Nanobody variants against Salinicoccus pyridoxamine 5'-phosphate oxidase

The target was pyridoxamine 5'-phosphate oxidase from Salinicoccus: METKKLMDEIDLILHTSKVGTMSTSSSPTVSEYMTYYIKDYALYTETEKNSPIISGIEHNPLVQITLGSDEQSDNHLEIMGETEVVTDREIIDWLAQEKGPLTVAADMVMLKIMALKVKLVGE

The starting nanobody, numbered sequentially rather than by an antibody scheme, was: EVQLVESGGGVVQPGGSLRLSCAASGFTSGFSTWYWYRQAAGIERELIASISDEGYLKYADSVKGRFTISRDNSENTMYLQMNSLRAEDTGLYYCVKFDIGGPRARNFEVNFHWGQGTLVTVSS

Co-folded model of the target and the binder:
């Protein structure tokens, strides 16, 4: 597969699939369904600050993400990434706009996931 | 073994210039986009510039007009010319390049390789 075609397919799934599973690299592994937003080749999501996800990534920032529609296609992405807490005010404002009008829980944490490996998996 | 090695960081006064270099070795694909990221203390990593195989350039708004990305394919090296440096440009600068699995790879994998970073400090 040509590199451009591979990157286009990955980009398609990233922009058409909003929900996926995040699994921590902690012991025990913690998994949660999350909504993802894409900007500048990074994934963004949010969770509660007391979520086991937050505890898991404090120990080890590496996560595995599965992203794709099971009902529409066998193709999906398996992403290994490194998490960071979002502190940039412009990014926080952008995410708030993407989510729509506010019903904000005061204790949410926004996460940025920098991809280390992206695997396109077909069945 | 795939390696990316950044160099050229240092201490510079506001308004000064630095040129960063990133030398790549061990990549099995010759077809890839190069990226510069930076990370200030306590802040997430930020994409600041990229150059595609086709030569398309992209810059973050915060560096447009001050930074110039370029590459030398014969030396397998990418550069970042940083002019008119400001205190907020202080941070650890990373070179990033992706690789596709070798000629025998059956999986459709993109691997993003990160350098160790080179420190830029802008202070009086």
């Amino acid at each position: 597969m040509e590199t451009k075609k591979l990157m286009d397919e990955i980009d398609l799934i990233l922009h058409t699939s909003k929900v996926g599973t995040m699994s921590t690299s902690s012991s025990p592994t913690v998994s949660e369904y999350m909504t993802y937003y894409i900007k500048d080749y990074a994934l963004y999501t949010e969770t509660e600050k007391n979520s086991p996800i937050i505890s898991g990534i404090e120990h080890n920032p590496l996560v595995q993400i599965t992203l794709g529609s099971d009902e529409q296609s066998d193709n999906h992405l398996e992403i290994m990434g490194e998490t960071e807490v979002v502190t940039d005010r412009e990014i926080i404002d952008w995410l708030a706009q993407e989510k729509g009008p506010l019903t904000v829980a005061a204790d949410m944490v926004m996460l940025k996931i920098m991809a280390l490996k992206v695997k396109l998996v077909g069945e | 073994e795939v390696q990316l090695v950044e160099s050229g960081g240092g201490v510079v006064q506001p308004g000064g210039s630095l040129r960063l270099s990133c030398a790549a070795s061990g990549f099995t694909s010759g077809f890839s986009t190069w990226y510069w990221y930076r990370q200030a203390a306590g802040i997430e990593r930020e994409l600041i510039a990229s150059i595609s195989d086709e030569g398309y350039l992209k810059y973050a708004d915060s560096v447009k007009g001050r930074f110039t990305i370029s590459r030398d394919n014969s030396e397998n090296t990418m550069y970042l010319q940083m002019n008119s440096l400001r205190a907020e440009d202080t941070g650890l600068y990373y070179c990033v390049k992706f690789d596709i699995g070798g000629p025998r790879a059956r999986n459709f994998e993109v691997n993003f390789h990160w350098g160790q970073g080179t420190l830029v400090t802008v202070s009086s």

All structures and outcomes were computational predictions, and none was confirmed by experiment.

The first variant carried F98->N and N111->D in the binder's CDR3, where F98 had rested on target T3 and N111 on target K117. The pair had essentially no predicted effect on binding. D111 formed a salt bridge with target K117, while N98 only grazed target M7. The new charge pair may have offset the lost aromatic packing, or neither mattered much. The starting design remained the incumbent, the best so far.

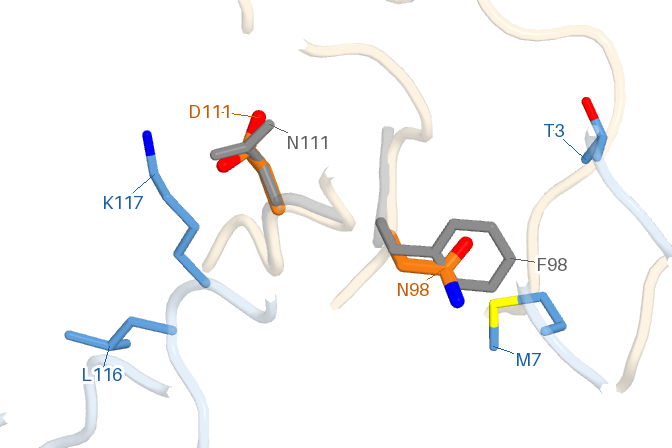
N111->D and F98->N are shown with target T3, M7, L116 and K117, with old side chains gray, new ones orange and target residues blue. These views use one predicted model apiece and draw its polar contacts as dashes; the text goes by what most predictions agree on, which may be fewer bonds.

Next came R104->S, F108->Y and V110->L in CDR3. R104 had no stable contact, F108 lay against target M1 and L6, and V110 against target L6 and M7. The binder with these mutations was predicted to outbind the incumbent, and all three were kept. Y108 added a hydrogen bond to the backbone of target M1, and L110 reached target M7 and I10. S104 stayed free, and binder Y35 left target Y41. A better fit against the target's N-terminal helix was plausible, though no mutation was tested alone.

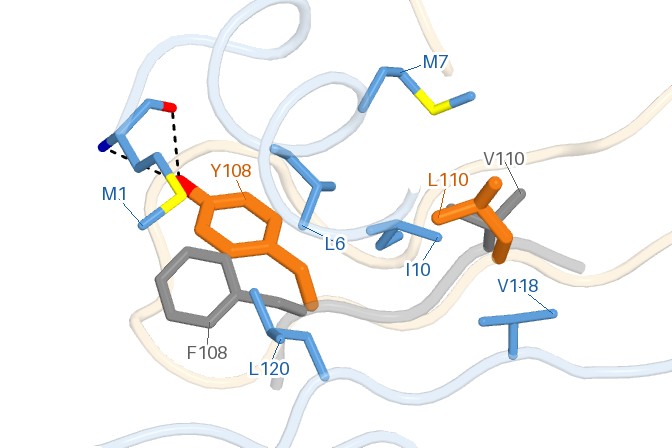
V110->L and F108->Y are shown with target M1, L6, M7, I10, V118 and L120.

F31->M in CDR1 was combined with Y56->D in CDR2 and N107->V in CDR3. Of the old residues, only F31 had a steady partner, target T3. This form of the binder was expected to grip the target more tightly and became the incumbent. M31 kept that partner, D56 had none, and V107 packed against target V121. Binder R45, F98 and F112 gained packing on target M114, T3 and V118, respectively. The added, largely nonpolar contact probably helped.

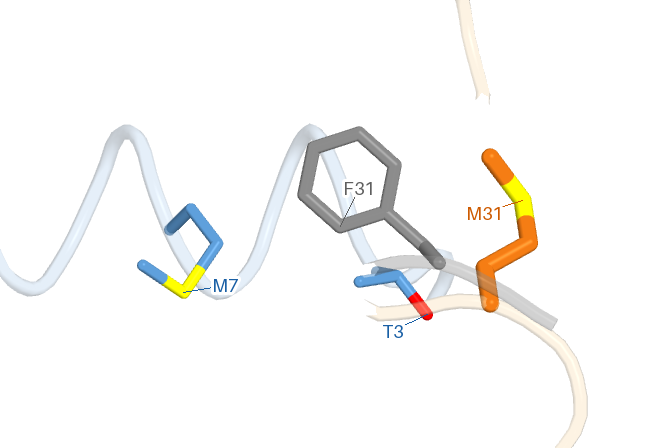
F31->M is shown with target T3 and M7.

M31->D, K58->D and N111->V followed. M31 had touched target T3, K58 in CDR2 had packed and hydrogen bonded with target Y41, and N111 had touched target K117. In this variant, the modelled bond with the target was far weaker than in the incumbent. V111 kept its contact, but D31 barely reached its partner, D58 had none, and the packing just gained by binder R45, F98 and F112 vanished. An acid at 58 may have been repelled by target D40, the salt bridge partner of K58 in the starting design. The set was dropped.

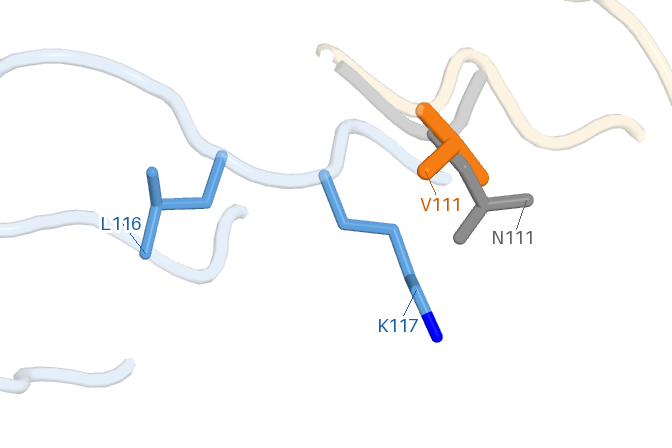
N111->V is shown with target L116 and K117.

M31->S replaced the methionine lying on target T3, and P103->L changed a CDR3 residue with no lasting contact. Against the incumbent, the variant won on predicted affinity, and both mutations were carried forward. S31 still touched target T3, and L103 stayed off the target. The contacts did not explain the gain, though they suggested that position 31 needed little bulk.

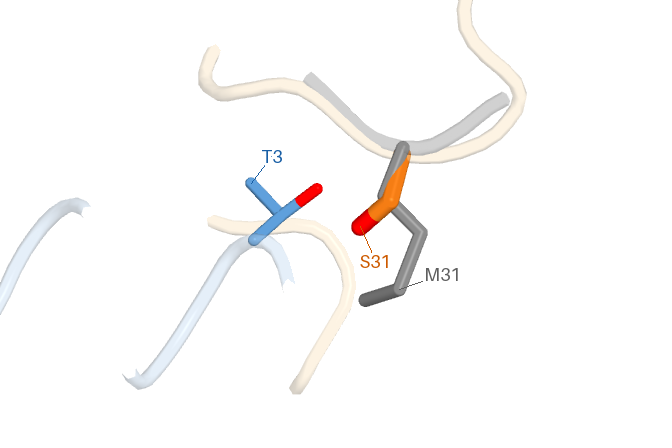
M31->S is shown with target T3.

T33->I in CDR1 came with D99->S and N111->V in CDR3. T33 and D99 had no regular partners, and N111 lay against target K117. In silico, the variant's affinity improved over the incumbent, which it replaced. I33 brushed target M7 and Y41, V111 brushed target L116 and K117, and S99 remained free. Binder E109 lost its salt bridge to target K119, and F112 its packing on target V118, so the contacts offered no clear reason. N111->V was evidently tolerable in this company.

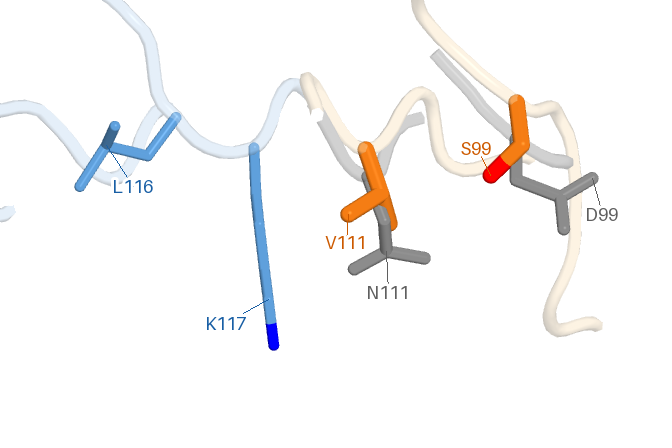
N111->V and D99->S are shown with target L116 and K117.

R106->V and V107->Y altered CDR3 beside the target's C-terminal end. R106 had packed against target G122 and E123 and hydrogen bonded to their backbones, and V107 had touched target K119 and V121. The pair was predicted to be unfavorable and was discarded. V106 retained only the backbone bond to target G122, Y107 touched only target V121, and binder L110 lost target M7. Thinner contact along this end of the target was a likely cause.

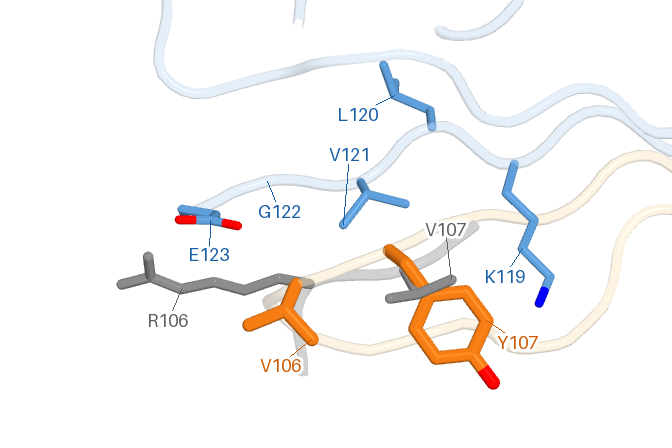
R106->V and V107->Y are shown with target K119 through E123.

Another variant combined K58->R, R106->N and E109->D. K58 had skimmed target Y41, R106 had held target G122 and E123, and E109 in CDR3 had lain on target K119. The binder with these mutations underperformed the incumbent in the prediction and was not kept. R58 formed a salt bridge with target D40, and D109 with target K117, but N106 lost target E123 and binder V107 lost target V121. Surface salt bridges compete with water and may not have repaid the lost packing.

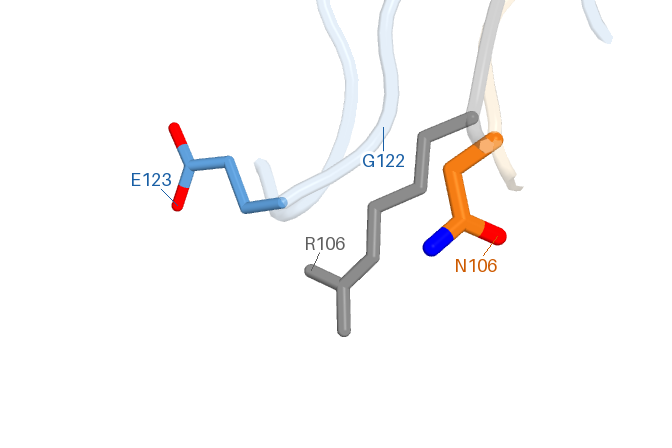
R106->N is shown with target G122 and E123.

L110->Y and F112->W enlarged two CDR3 side chains. L110 had nestled against target L6, M7 and I10, and F112 against target A115 and L116. This form was computed to grip the target far less tightly and was dropped. Both positions kept their backbone hydrogen bonds, but Y110 traded target M7 for target V118 and L120, while W112 reached target M7. Binder Y108 came off target M1 and L6, and S31 stopped packing on target T3. The larger rings probably crowded the helix, outweighing gains such as a salt bridge from E109 to target K117.

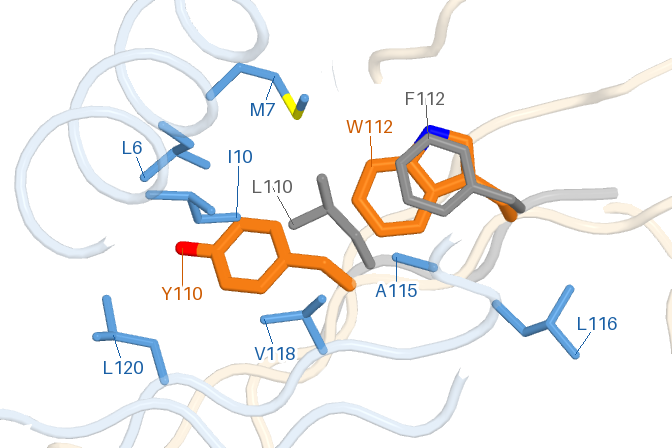
L110->Y and F112->W are shown with target L6, M7, I10, A115, L116, V118 and L120.

S31->H, R106->N and L110->M were tried together. S31 had touched target T3 and made a backbone hydrogen bond to it, R106 had held target G122 and E123, and L110 had sat on the target helix. In this variant, the predicted bond with the target was much weaker than in the incumbent, which stayed. H31 lost the hydrogen bond, whereas N106 and M110 kept their predecessors' contacts. That loss or methionine's greater flexibility may have contributed, but the contacts poorly explained so large a drop.

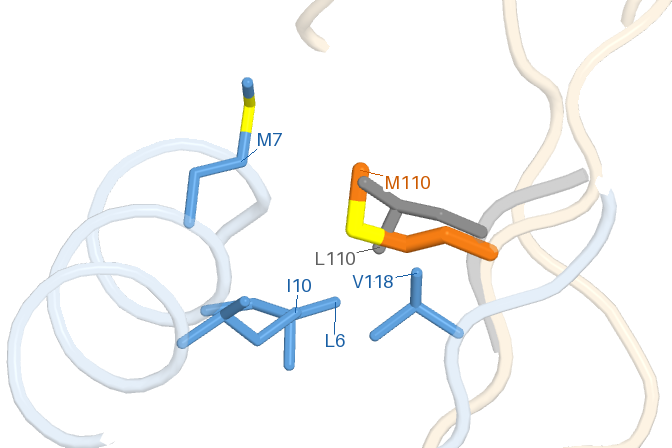
L110->M is shown with target L6, M7, I10 and V118.

K58->G and R106->T removed two positive charges, one barely reaching target Y41 and the other lying on target G122 and E123. Against the incumbent, the variant roughly tied on computed affinity and was not adopted. G58 had no stable contact, and T106 kept the packing and the backbone bond to target G122 but lost the hydrogen bond to target E123. Neither long basic side chain appeared essential.

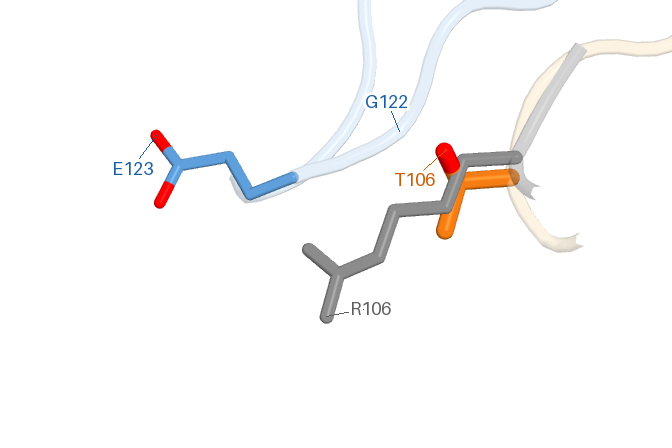
R106->T is shown with target G122 and E123.

S31->A and E109->D trimmed the side chains resting on target T3 and K119, respectively. In silico, affinity declined sharply relative to the incumbent, and neither was kept. A31 preserved the serine's contacts, and D109 added a salt bridge with target K117, but binder V107 again lost target V121. Since both D109 variants showed this exchange, the shorter acid may have pulled CDR3 out of position, although a cost from A31 could not be excluded.

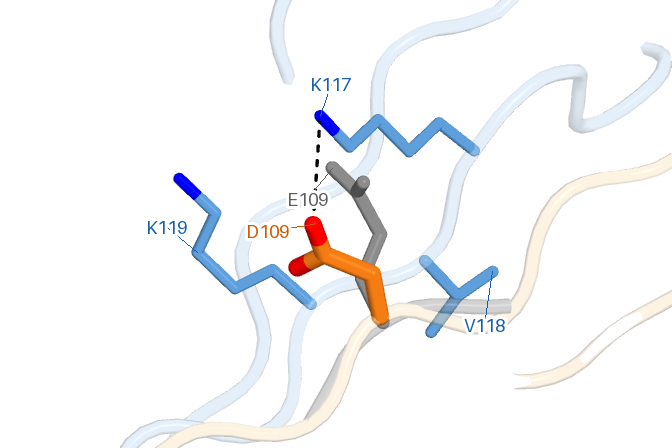
E109->D is shown with target K117, V118 and K119.

The next variant carried S31->Q, E109->Y and L110->V. S31 had contacted target T3, E109 target K119, and L110 target L6, M7 and I10. The modelled effect on binding was unfavorable, and the incumbent stayed. Q31 lost the backbone hydrogen bond, Y109 lay across target K117 and K119, V110 packed only against target L6, and binder V107 left target V121. Valine was probably too short to cover the helix face, though all three mutations could have contributed.

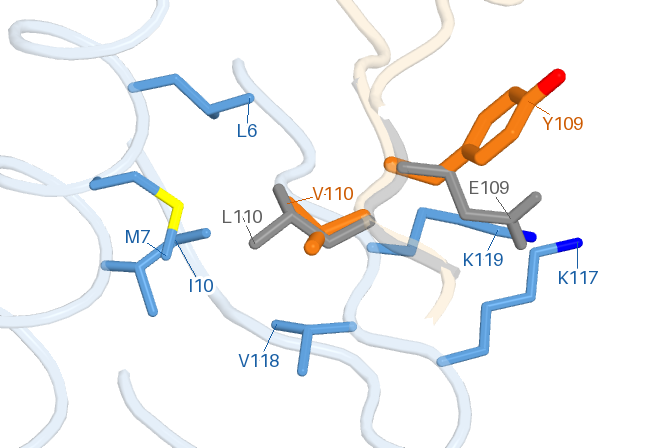
L110->V and E109->Y are shown with target L6, M7, I10 and K117 through K119.

Y35->G in CDR1, with F98->Q and Y108->L in CDR3, removed three aromatic rings. Y35 had touched target Y41, F98 target T3 and M7, and Y108 target M1 and L6. The binder with these mutations was expected to underperform the incumbent and was set aside. G35 lost contact, Q98 only grazed target M7, and L108 shifted onto target L6, M7 and I10. Binder I33 gained packing on target Y41 and I100 on target M7, but S31 and I100 both left target T3. The rings may have helped hold the start of the target helix.

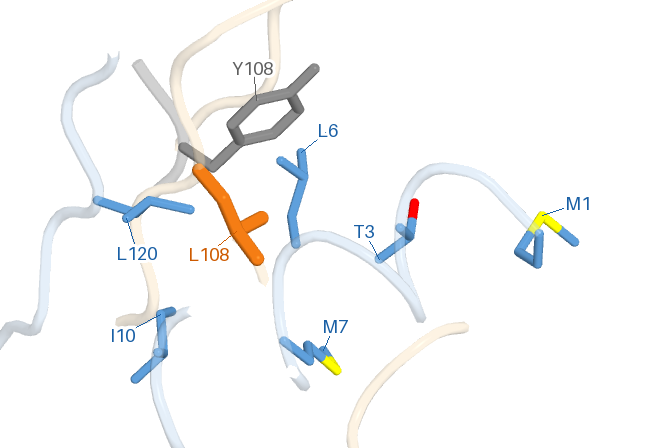
Y108->L is shown with target M1, T3, L6, M7, I10 and L120.

E109->Y was paired with F112->M. E109 had rested on target K119, while F112 had packed against target A115 and L116 and paired with the latter's backbone. This form was predicted to grip the target far less tightly and was rejected. The binder could not be placed reliably, so no new contacts could be read. Because Y109 had earlier allowed a defined complex, losing the ring at 112 was a reasonable but unproven suspect.

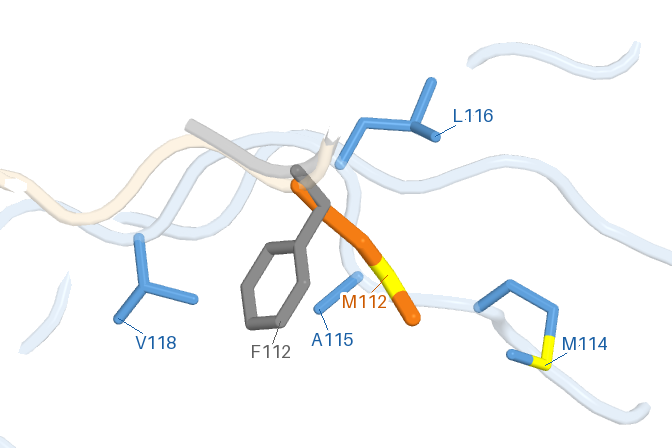
F112->M is shown with target M114, A115, L116 and V118.

The best design overall was the incumbent established by T33->I, D99->S and N111->V. Relative to the start it also carried F31->S, Y56->D, P103->L, R104->S, N107->V, F108->Y and V110->L. Its interface was modelled with confidence, and its predicted binding was far better than the starting design's.

Its sequence was: EVQLVESGGGVVQPGGSLRLSCAASGFTSGSSIWYWYRQAAGIERELIASISDEGDLKYADSVKGRFTISRDNSENTMYLQMNSLRAEDTGLYYCVKFSIGGLSARVYELVFHWGQGTLVTVSS

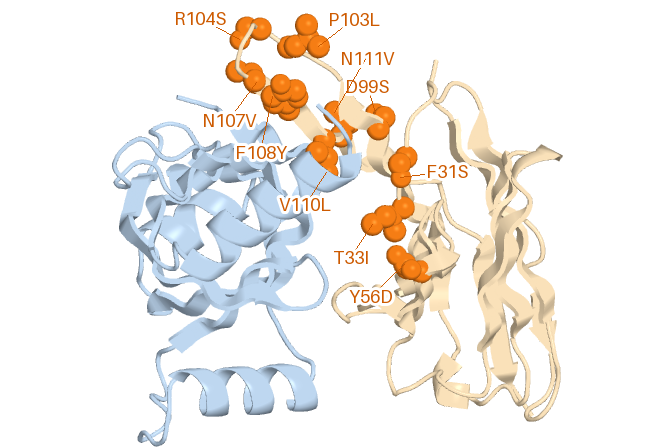
The whole final complex is shown with the target pale blue, the binder pale orange and the side chains that differ from the start as orange spheres.

Overall, the predictions favored a CDR3 running along the target's last strand and tail, with binder positions 106, 108, 110 and 112 pairing backbone to backbone with target G122, L120, V118 and L116. The preferred side chains were tyrosine at 108 and leucine at 110 against the target helix, valine at 107 against target V121, glutamate at 109 against target K119, and phenylalanine at 112 against target A115 and L116. Arginine or threonine served at 106. A small serine at 31, together with F98 and I100, covered target T3, and Y35 met target Y41. Binder framework residues Q39, E44 and R45 supplied polar contacts around target E82, E84 and T87, and Y37 and W114 lay on target M114, but none of these framework positions was varied.

The predictions disfavored variants that enlarged 110 and 112 together, put methionine at either, shortened 110, stripped aromatic rings from the interface, or placed acids at 31 and 58. Variants replacing S31, V107 or E109 also fared worse, although each of these lessons came from combined mutations. Added salt bridges did not accompany any gain, so the predictions favored preserving snug nonpolar packing and backbone pairing over adding charge pairs.